Scientist: The target is an NTP transferase domain-containing protein from Streptosporangiales bacterium: MADDAKVLREVGGRRLLDLVLDACAHAARVVVVGPETTVNRPVTWAREDPPGGGPVAGLRAGFPAVRSGRVALLAGDLPFLRAHDVDLLGLLAHTPSTGGVLVDDRGREQWLAGVWRVDALATALEGYTGDSLHGLLRPLRPRPLGVFAAGRPRPWLDCDTPEELARAERLLAAGSGTP

The starting nanobody, numbered sequentially, is: QVQLVESGGGLVQAGGSLRLSCAASGRGARILVTGWFRQAPGKEREIVGAIRSSDGSTYYADSVRGRVTISRDYAQNTVYLQMNSLKPEDTAVYYCAAHVLERSEETGELEPDNYWGQGTQVTVSS

Predicted complex (target, then binder):
Amino acid sequence: MADDAKVLREVGGRRLLDLVLDACAHAARVVVVGPETTVNRPVTWAREDPPGGGPVAGLRAGFPAVRSGRVALLAGDLPFLRAHDVDLLGLLAHTPSTGGVLVDDRGREQWLAGVWRVDALATALEGYTGDSLHGLLRPLRPRPLGVFAAGRPRPWLDCDTPEELARAERLLAAGSGTP
Amino acid sequence: QVQLVESGGGLVQAGGSLRLSCAASGRGARILVTGWFRQAPGKEREIVGAIRSSDGSTYYADSVRGRVTISRDYAQNTVYLQMNSLKPEDTAVYYCAAHVLERSEETGELEPDNYWGQGTQVTVSS
């Protein structure tokens, strides 16, 4: 689901992957798509074949391990995602809705920060020939979640670049109740 | 298994107030989040707001911001939706929903699942 080297980087002394795994505290199973590494909880590992095929290929590789009626699709580099964010998204992923996704302050869907009905996602994957998550997921019309507690760092903030890591370090240093 | 029962719906004049209740019952389930949703005729169901069980923190949709309050009575396992300054566009069926952890009989593992009430009608007249 994410660049392997990127998710091993640390924010506040914690690896990005381990922070996202903490947000999955209420998931019965976790599937990590990528090369195996030491993690802070039991997980099932999967890899796309060939490696590096992008996020849809990663999803296809991990999807056979899903055993529940809902699945969270999460990037590995979301240092501020918390378990209650995933719980709220799970509440949105109920029939007739296909799923819920975080949206940023401009209303843009965060396709690797959402929870989906497995039956809807399975059907979409069967008919989909593209390689982008946007093309796969937007037609499912998920419910947006864009309202968050005041003063917390936004759960959709990711760490793709060194600048974003530095931002995350600053937010972590300030986020213990500092305005 | 969790059962949710809404109450408090009815007819109210514009500008008025109404309090909806969602009583939760059931065994072997831990409620993580309780949410209020509504569905007006011809529209999709939308979130009104939610409350997290662990610390009582609340979330509200922009469409109702400043006019609703969600609260919880821990002793009665009941969540309330207080709606003030009601407008005719607030007319809808209101649903209570819960995101819970419960042990799967099939796998024996704790798994998240959603439960919904049957809904209660709120009608706001001009």
């Amino acid at each position: 689901m994410a660049d392997d080297a990127k998710v091993l980087r640390e924010v506040g002394g914690r690896r990005l992957l381990d922070l996202v795994l903490d947000a999955c505290a209420h998931a019965a199973r976790v599937v990590v798509v990528g090369p195996e590494t030491t993690v802070n909880r039991p997980v099932t590992w999967a890899r796309e074949d060939p490696p590096g095929g992008g996020p849809v290929a990663g999803l296809r590789a991990g999807f056979p391990a899903v055993r529940s009626g809902r699945v969270a699709l999460l990037a590995g580099d979301l240092p501020f995602l918390r378990a209650h964010d995933v719980d709220l998204l799970g509440l949105l992923a109920h029939t007739p809705s296909t799923g819920g996704v975080l949206v940023d302050d401009r209303g843009r869907e965060q396709w690797l920060a959402g929870v989906w009905r497995v039956d809807a996602l399975a059907t979409a994957l069967e008919g989909y020939t593209g390689d982008s998550l946007h093309g796969l997921l937007r037609p499912l019309r998920p419910r947006p979640l864009g309202v968050f507690a005041a003063g917390r760092p936004r759960p959709w903030l990711d760490c793709d670049t060194p600048e974003e890591l530095a931002r995350a370090e600053r937010l972590l240093a300030a986020g213990s109740g500092t305005p | 298994q969790v059962q949710l029962v809404e109450s408090g719906g009815g007819l109210v004049q514009a500008g008025g107030s109404l309090r909806l209740s969602c009583a939760a019952s059931g065994r072997g389930a831990r409620i993580l989040v309780t949410g209020w949703f509504r569905q007006a005729p011809g529209k999709e169901r939308e979130i009104v707001g939610a409350i997290r069980s662990s610390d009582g923190s609340t979330y509200y949709a922009d469409s109702v911001r400043g006019r609703v309050t969600i609260s919880r009575d821990y002793a009665q396992n009941t969540v309330y939706l207080q709606m003030n300054s009601l407008k005719p566009e607030d007319t809808a069926v209101y649903y209570c929903a819960a995101h819970v952890l419960e042990r799967s009989e099939e796998t024996g593992e704790l798994e998240p699942d959603n439960y919904w009430g049957q809904g209660t009608q709120v009608t706001v007249s001009s």

Colleague: All structures and outcomes here are computed predictions, not measurements.

Scientist: What does L32I do? The binder's Leu32, in CDR1, rests against the target's His26 and Asp87.

Colleague: Predicted binding is much weaker, and no reliable pose emerges. Isoleucine is the same size but branches nearer the backbone, so shape probably matters here.

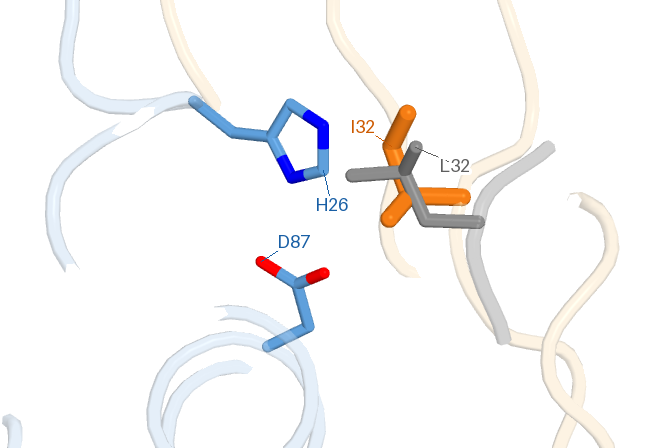
L32I beside target His26 and Asp87, with the old side chain gray, the new one orange and target residues blue. The close-ups each come from a single predicted structure, whose polar contacts are dashed; only those that persist from model to model count as bonds in the text.

Scientist: And Y59N, in CDR2? The tyrosine hydrogen-bonds to target His84 and lies against Leu88 and Phe148.

Colleague: Predicted binding is about the same, so Tyr59 stays. Asparagine keeps His84 and Phe148, trading Leu88 for Val147 and a hydrogen bond to Ala149's backbone. The changes may cancel out.

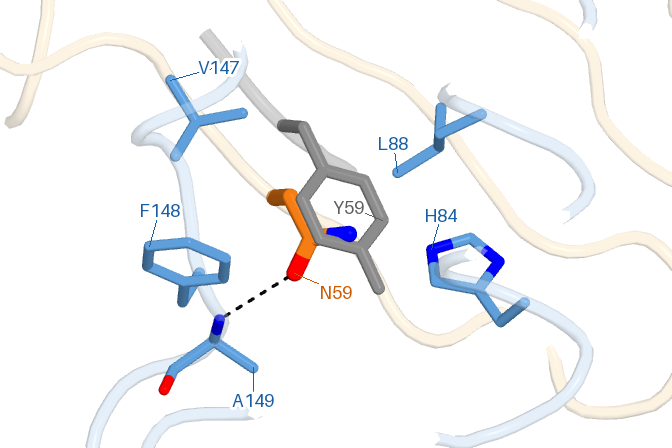
Y59N with target His84, Leu88, Val147, Phe148 and Ala149.

Scientist: What about R30H, where CDR1's arginine only grazes target His26?

Colleague: It leaves predicted binding essentially unchanged and isn't kept. Histidine makes no lasting contact, but there was apparently little to lose.

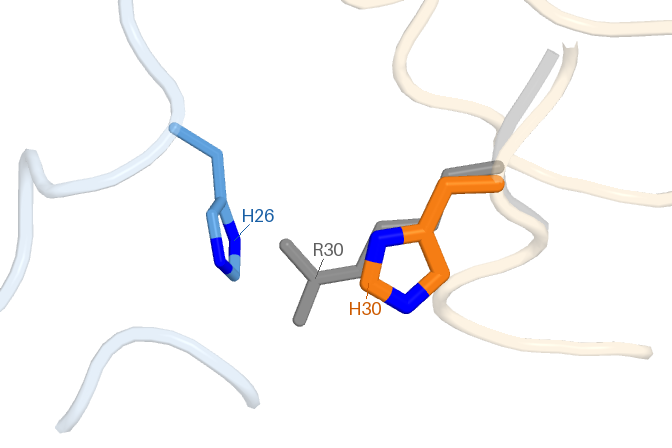
R30H near target His26.

Scientist: Pro112, in CDR3, also brushes target His26. How does P112L fare?

Colleague: It is predicted to weaken binding sharply, leaving no dependable pose. Proline restricts the backbone, so it may hold the loop in shape.

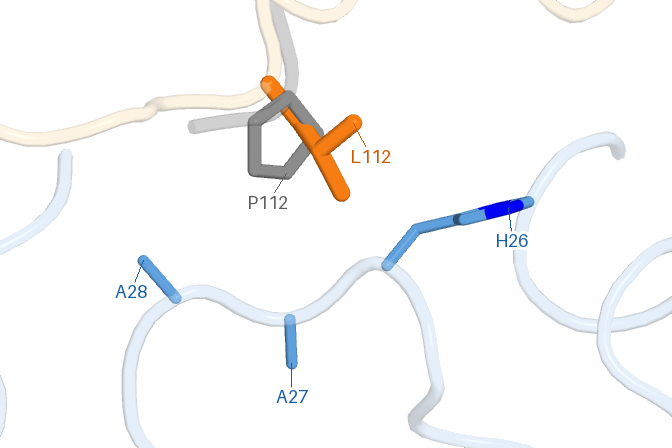
P112L with target His26, Ala27 and Ala28.

Scientist: CDR3's Asn114 hydrogen-bonds to the backbone of target Gly90 and touches Leu91. What happens with N114E?

Colleague: Predicted binding is weaker. Glutamate still meets Leu91 but loses the hydrogen bond, plausibly because it cannot donate one as an amide can.

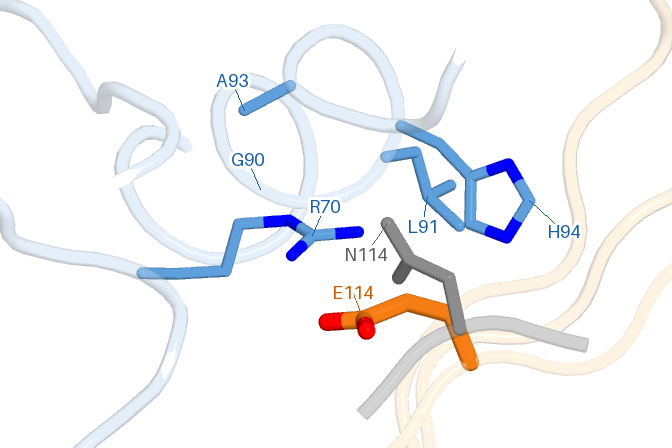
N114E with target Gly90, Leu91 and nearby residues.

Scientist: Suppose P112F replaces the proline that skims target His26?

Colleague: Predicted binding is far weaker, with no trustworthy pose. As with leucine, added bulk or lost rigidity could be responsible.

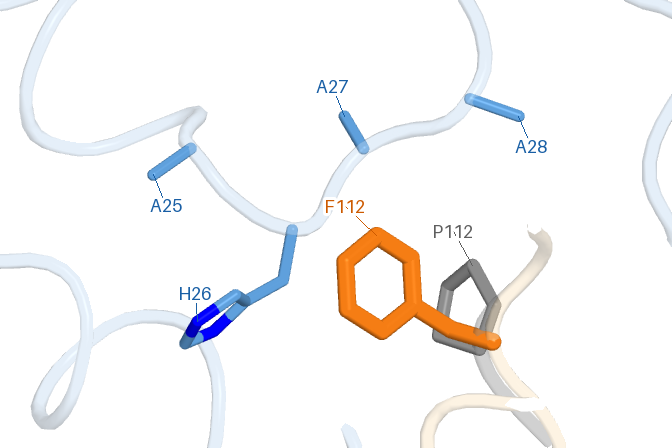
P112F overlaid on the working design's pose, by target Ala25 to Ala28.

Scientist: Take A97Y, P112Y and N114F together. In CDR3, Ala97 grazes target Leu91, Pro112 grazes His26, and Asn114 contacts Gly90 and Leu91.

Colleague: The combination is predicted to weaken binding greatly, and its placement is uncertain. Three aromatic rings may crowd the loop. The earlier variants make losing proline a suspect, but no edit is isolated.

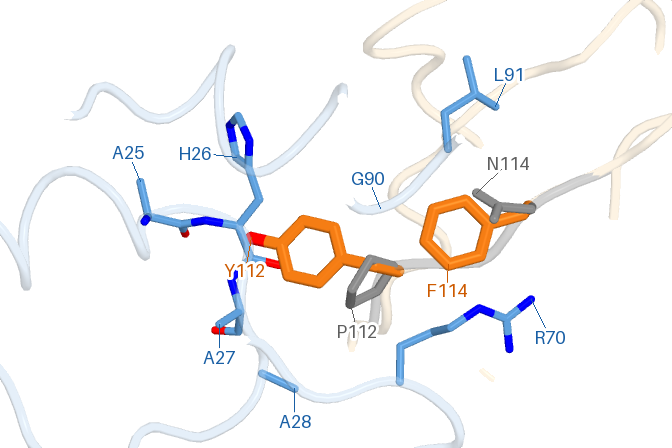
N114F and P112Y overlaid on the working design's pose, near target His26, Gly90 and Leu91.

Scientist: How about V33L? CDR1's Val33 sits against Asp87 and Leu88 on a target helix.

Colleague: That is predicted to strengthen binding, and the variant becomes the working design. Leucine touches the same pair, perhaps filling the space better with its longer reach. The binder's Pro112 settles against target His26, while its Leu32 leaves Asp87.

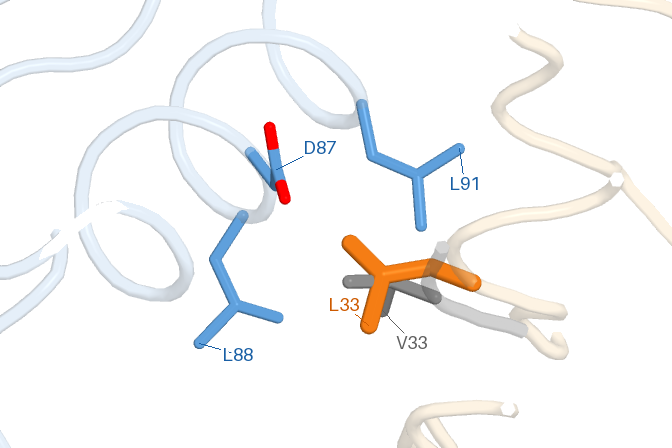
V33L with target Asp87, Leu88 and Leu91.

Scientist: What of R52L, A97W and E109G? CDR2's Arg52 touches and hydrogen-bonds to target His84. In CDR3, Ala97 brushes Leu91 and Glu109 rests on Ala28.

Colleague: Predicted binding is much weaker, and the nanobody docks differently. Leu52 meets target Leu91 and His94, Trp97 meets Phe148, and Gly109 has no steady partner. Tryptophan may not fit the original arrangement, though any of the edits could contribute.

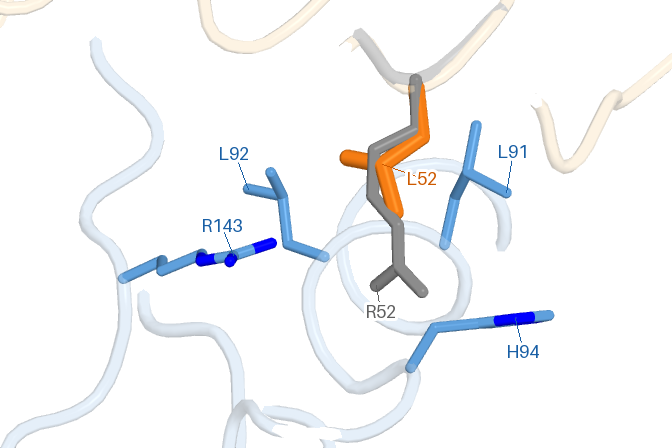
R52L near target Leu91, Leu92, His94 and Arg143, with the earlier binder overlaid on the variant's pose.

Scientist: And A50V, A98F and N114K? CDR2's Ala50 lightly touches target Leu88, CDR3's Ala98 lightly touches Leu91, and Asn114 bonds to Gly90 beside Leu91.

Colleague: Together they are predicted to weaken binding severely, with no convincing pose. Enlarging both alanines could cause crowding, and the amide is gone too. Their effects can't be separated.

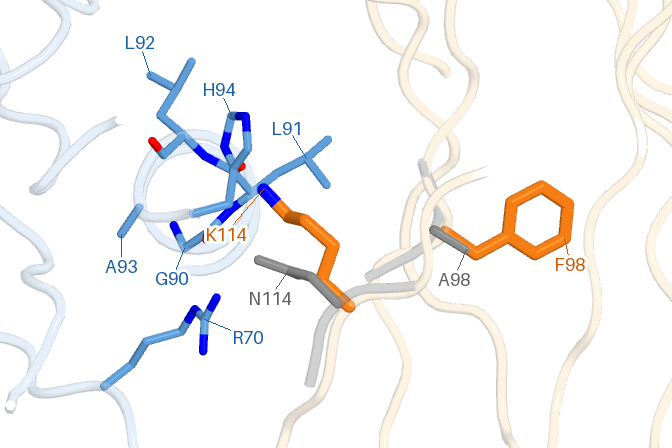
N114K and A98F overlaid on the working design's pose, near target Gly90, Leu91 and His94.

Scientist: What does L33A do to the leucine lying on target Asp87 and Leu88?

Colleague: It makes predicted binding far weaker. Alanine hardly reaches Leu88 and Leu91, probably leaving a gap. The binder's Leu32 regains Asp87, but its Pro112 loses His26.

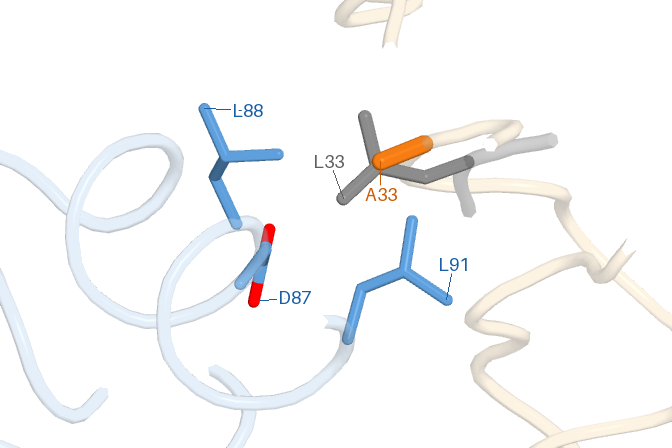
L33A with target Asp87, Leu88 and Leu91.

Scientist: And R52S, replacing the arginine hydrogen-bonded to target His84?

Colleague: Predicted binding is stronger, so Ser52 joins Leu33 in the working design. Serine only skims His84, while the binder's Leu32 gains Asp87 and its Ala97 sits closer to Leu91. Burying a flexible, charged arginine may have cost more than its hydrogen bond returned.

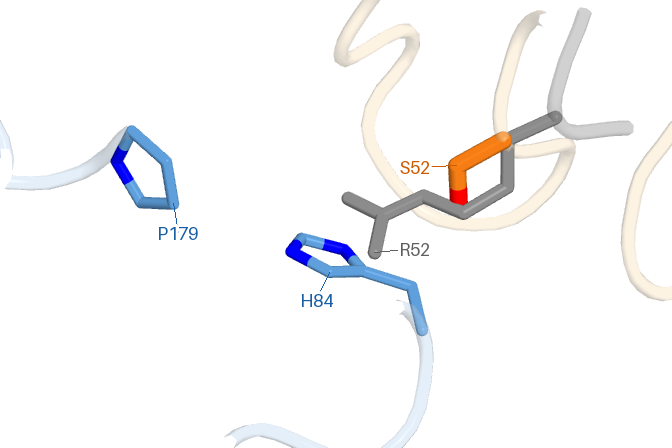
R52S with target His84 and Pro179.

Scientist: With that serine present, what about L33V, at the contact with target Asp87 and Leu88?

Colleague: The reversal is predicted to weaken binding. Valine keeps only Asp87, and although the binder's Ala50 picks up Leu88, its Pro112 loses His26. Again, leucine's reach seems useful.

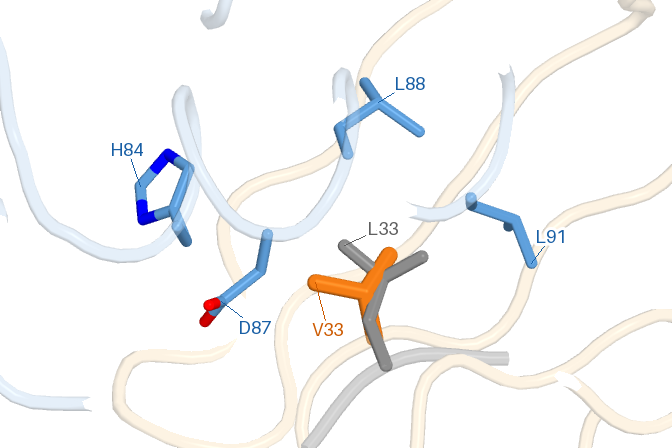
L33V with target His84, Asp87, Leu88 and Leu91.

Scientist: How does L32V go, given that leucine touches target His26 and Asp87?

Colleague: Predicted binding comes out weaker. Valine retains only His26. The binder's Leu33 gains His84, but CDR3 loses Glu111's hydrogen bond to target Ser68, Pro112's contact with His26 and Asp113's salt bridge with Arg70. Like isoleucine, valine branches early, which may disturb the neighboring loop.

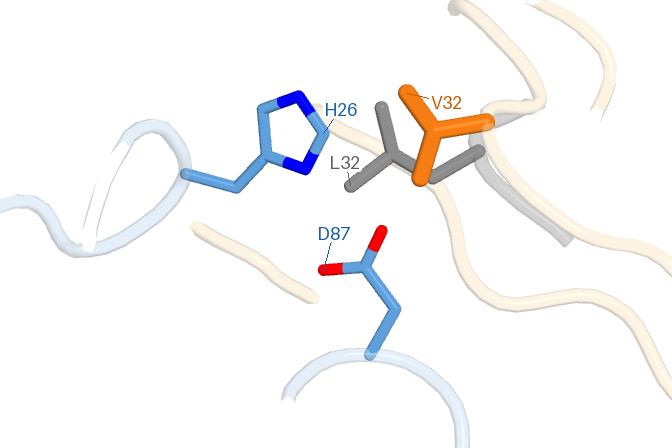
L32V with target His26 and Asp87.

Scientist: Consider L32F, L33F and A50G. The leucines cover target His26, Asp87 and Leu88, and Ala50 grazes Leu88.

Colleague: This variant is predicted to weaken binding greatly. Phe32 touches His26, Phe33 spans His84, Asp87, Leu88 and Leu91, and Gly50 makes no steady contact. Meanwhile the binder's His99 loses Gly90, Pro112 loses His26 and Asp113 loses Arg70. The rings may displace CDR3, though the glycine could also matter.

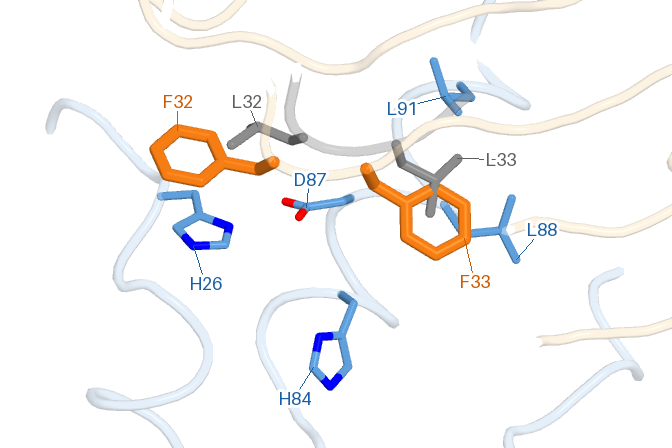
L33F and L32F with target His26, His84, Asp87, Leu88 and Leu91.

Scientist: What about S52F, E105R and D113N? Ser52 skims target His84. In CDR3, Glu105 has no steady partner and Asp113 forms a salt bridge with Arg70.

Colleague: Predicted binding is stronger, and all three enter the working design. Phe52 lies against target His84 and Leu88, Arg105 remains without a partner, and Asn113 just brushes Arg70. The binder's Leu33 gains Leu91 and Tyr59 gains Leu145, while Leu32 loses Asp87 and Ala97 loses Leu91. The ring's nonpolar contact is a plausible reason, but no variant isolates it.

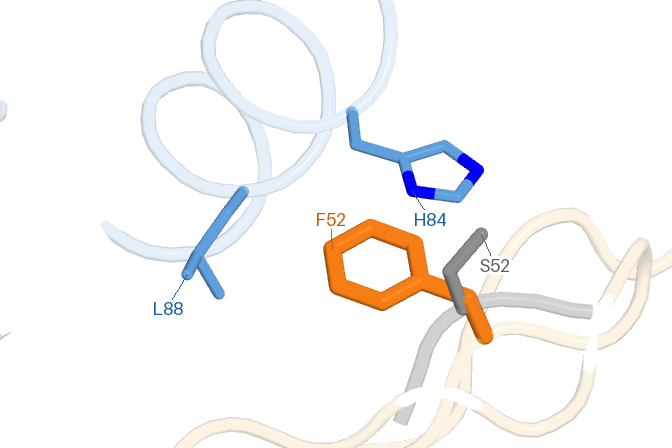
S52F with target His84 and Leu88.

Scientist: Which design is best overall?

Colleague: That one, carrying V33L, R52F, E105R and D113N. Its interface is confidently modelled, and predicted binding is far stronger than at the start. Its sequence is: QVQLVESGGGLVQAGGSLRLSCAASGRGARILLTGWFRQAPGKEREIVGAIFSSDGSTYYADSVRGRVTISRDYAQNTVYLQMNSLKPEDTAVYYCAAHVLERSRETGELEPNNYWGQGTQVTVSS

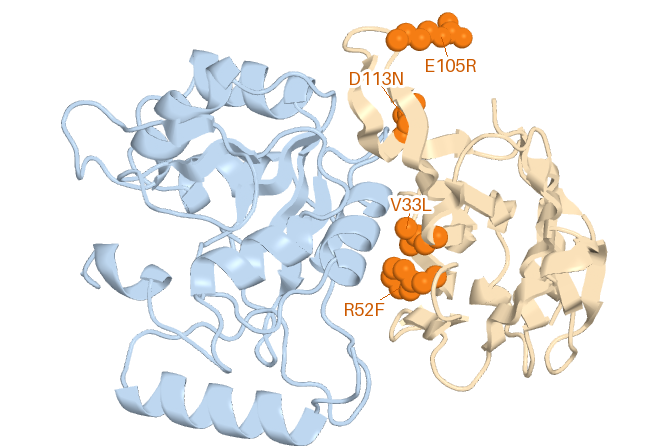
The final complex, with the target pale blue, the binder pale orange and side chains that differ from the start as orange spheres.

Scientist: So what does this target want from a binder?

Colleague: The predictions favor nonpolar cover over the target helix bearing His84, Asp87, Leu88, Leu91 and Leu92. On the binder, that means leucine at 33 and an uncharged residue at 52, where phenylalanine appears in the best combination. Phe37, Ile47 and His99 also meet this helix, and Glu44 pairs with target Arg141 and Arg143, though none of these was varied.

Around target His26, they favor the binder's Leu32 and Pro112, and at target Gly90, the amide of Asn114. Binder positions 30 and 59 tolerate the swaps tried. They disfavor early branching at 32, shorter side chains at 33, bulky replacements for Pro112 and glutamate at 114. Enlarging the alanines at 50, 97 or 98 also looks risky, though that evidence comes only from combined edits.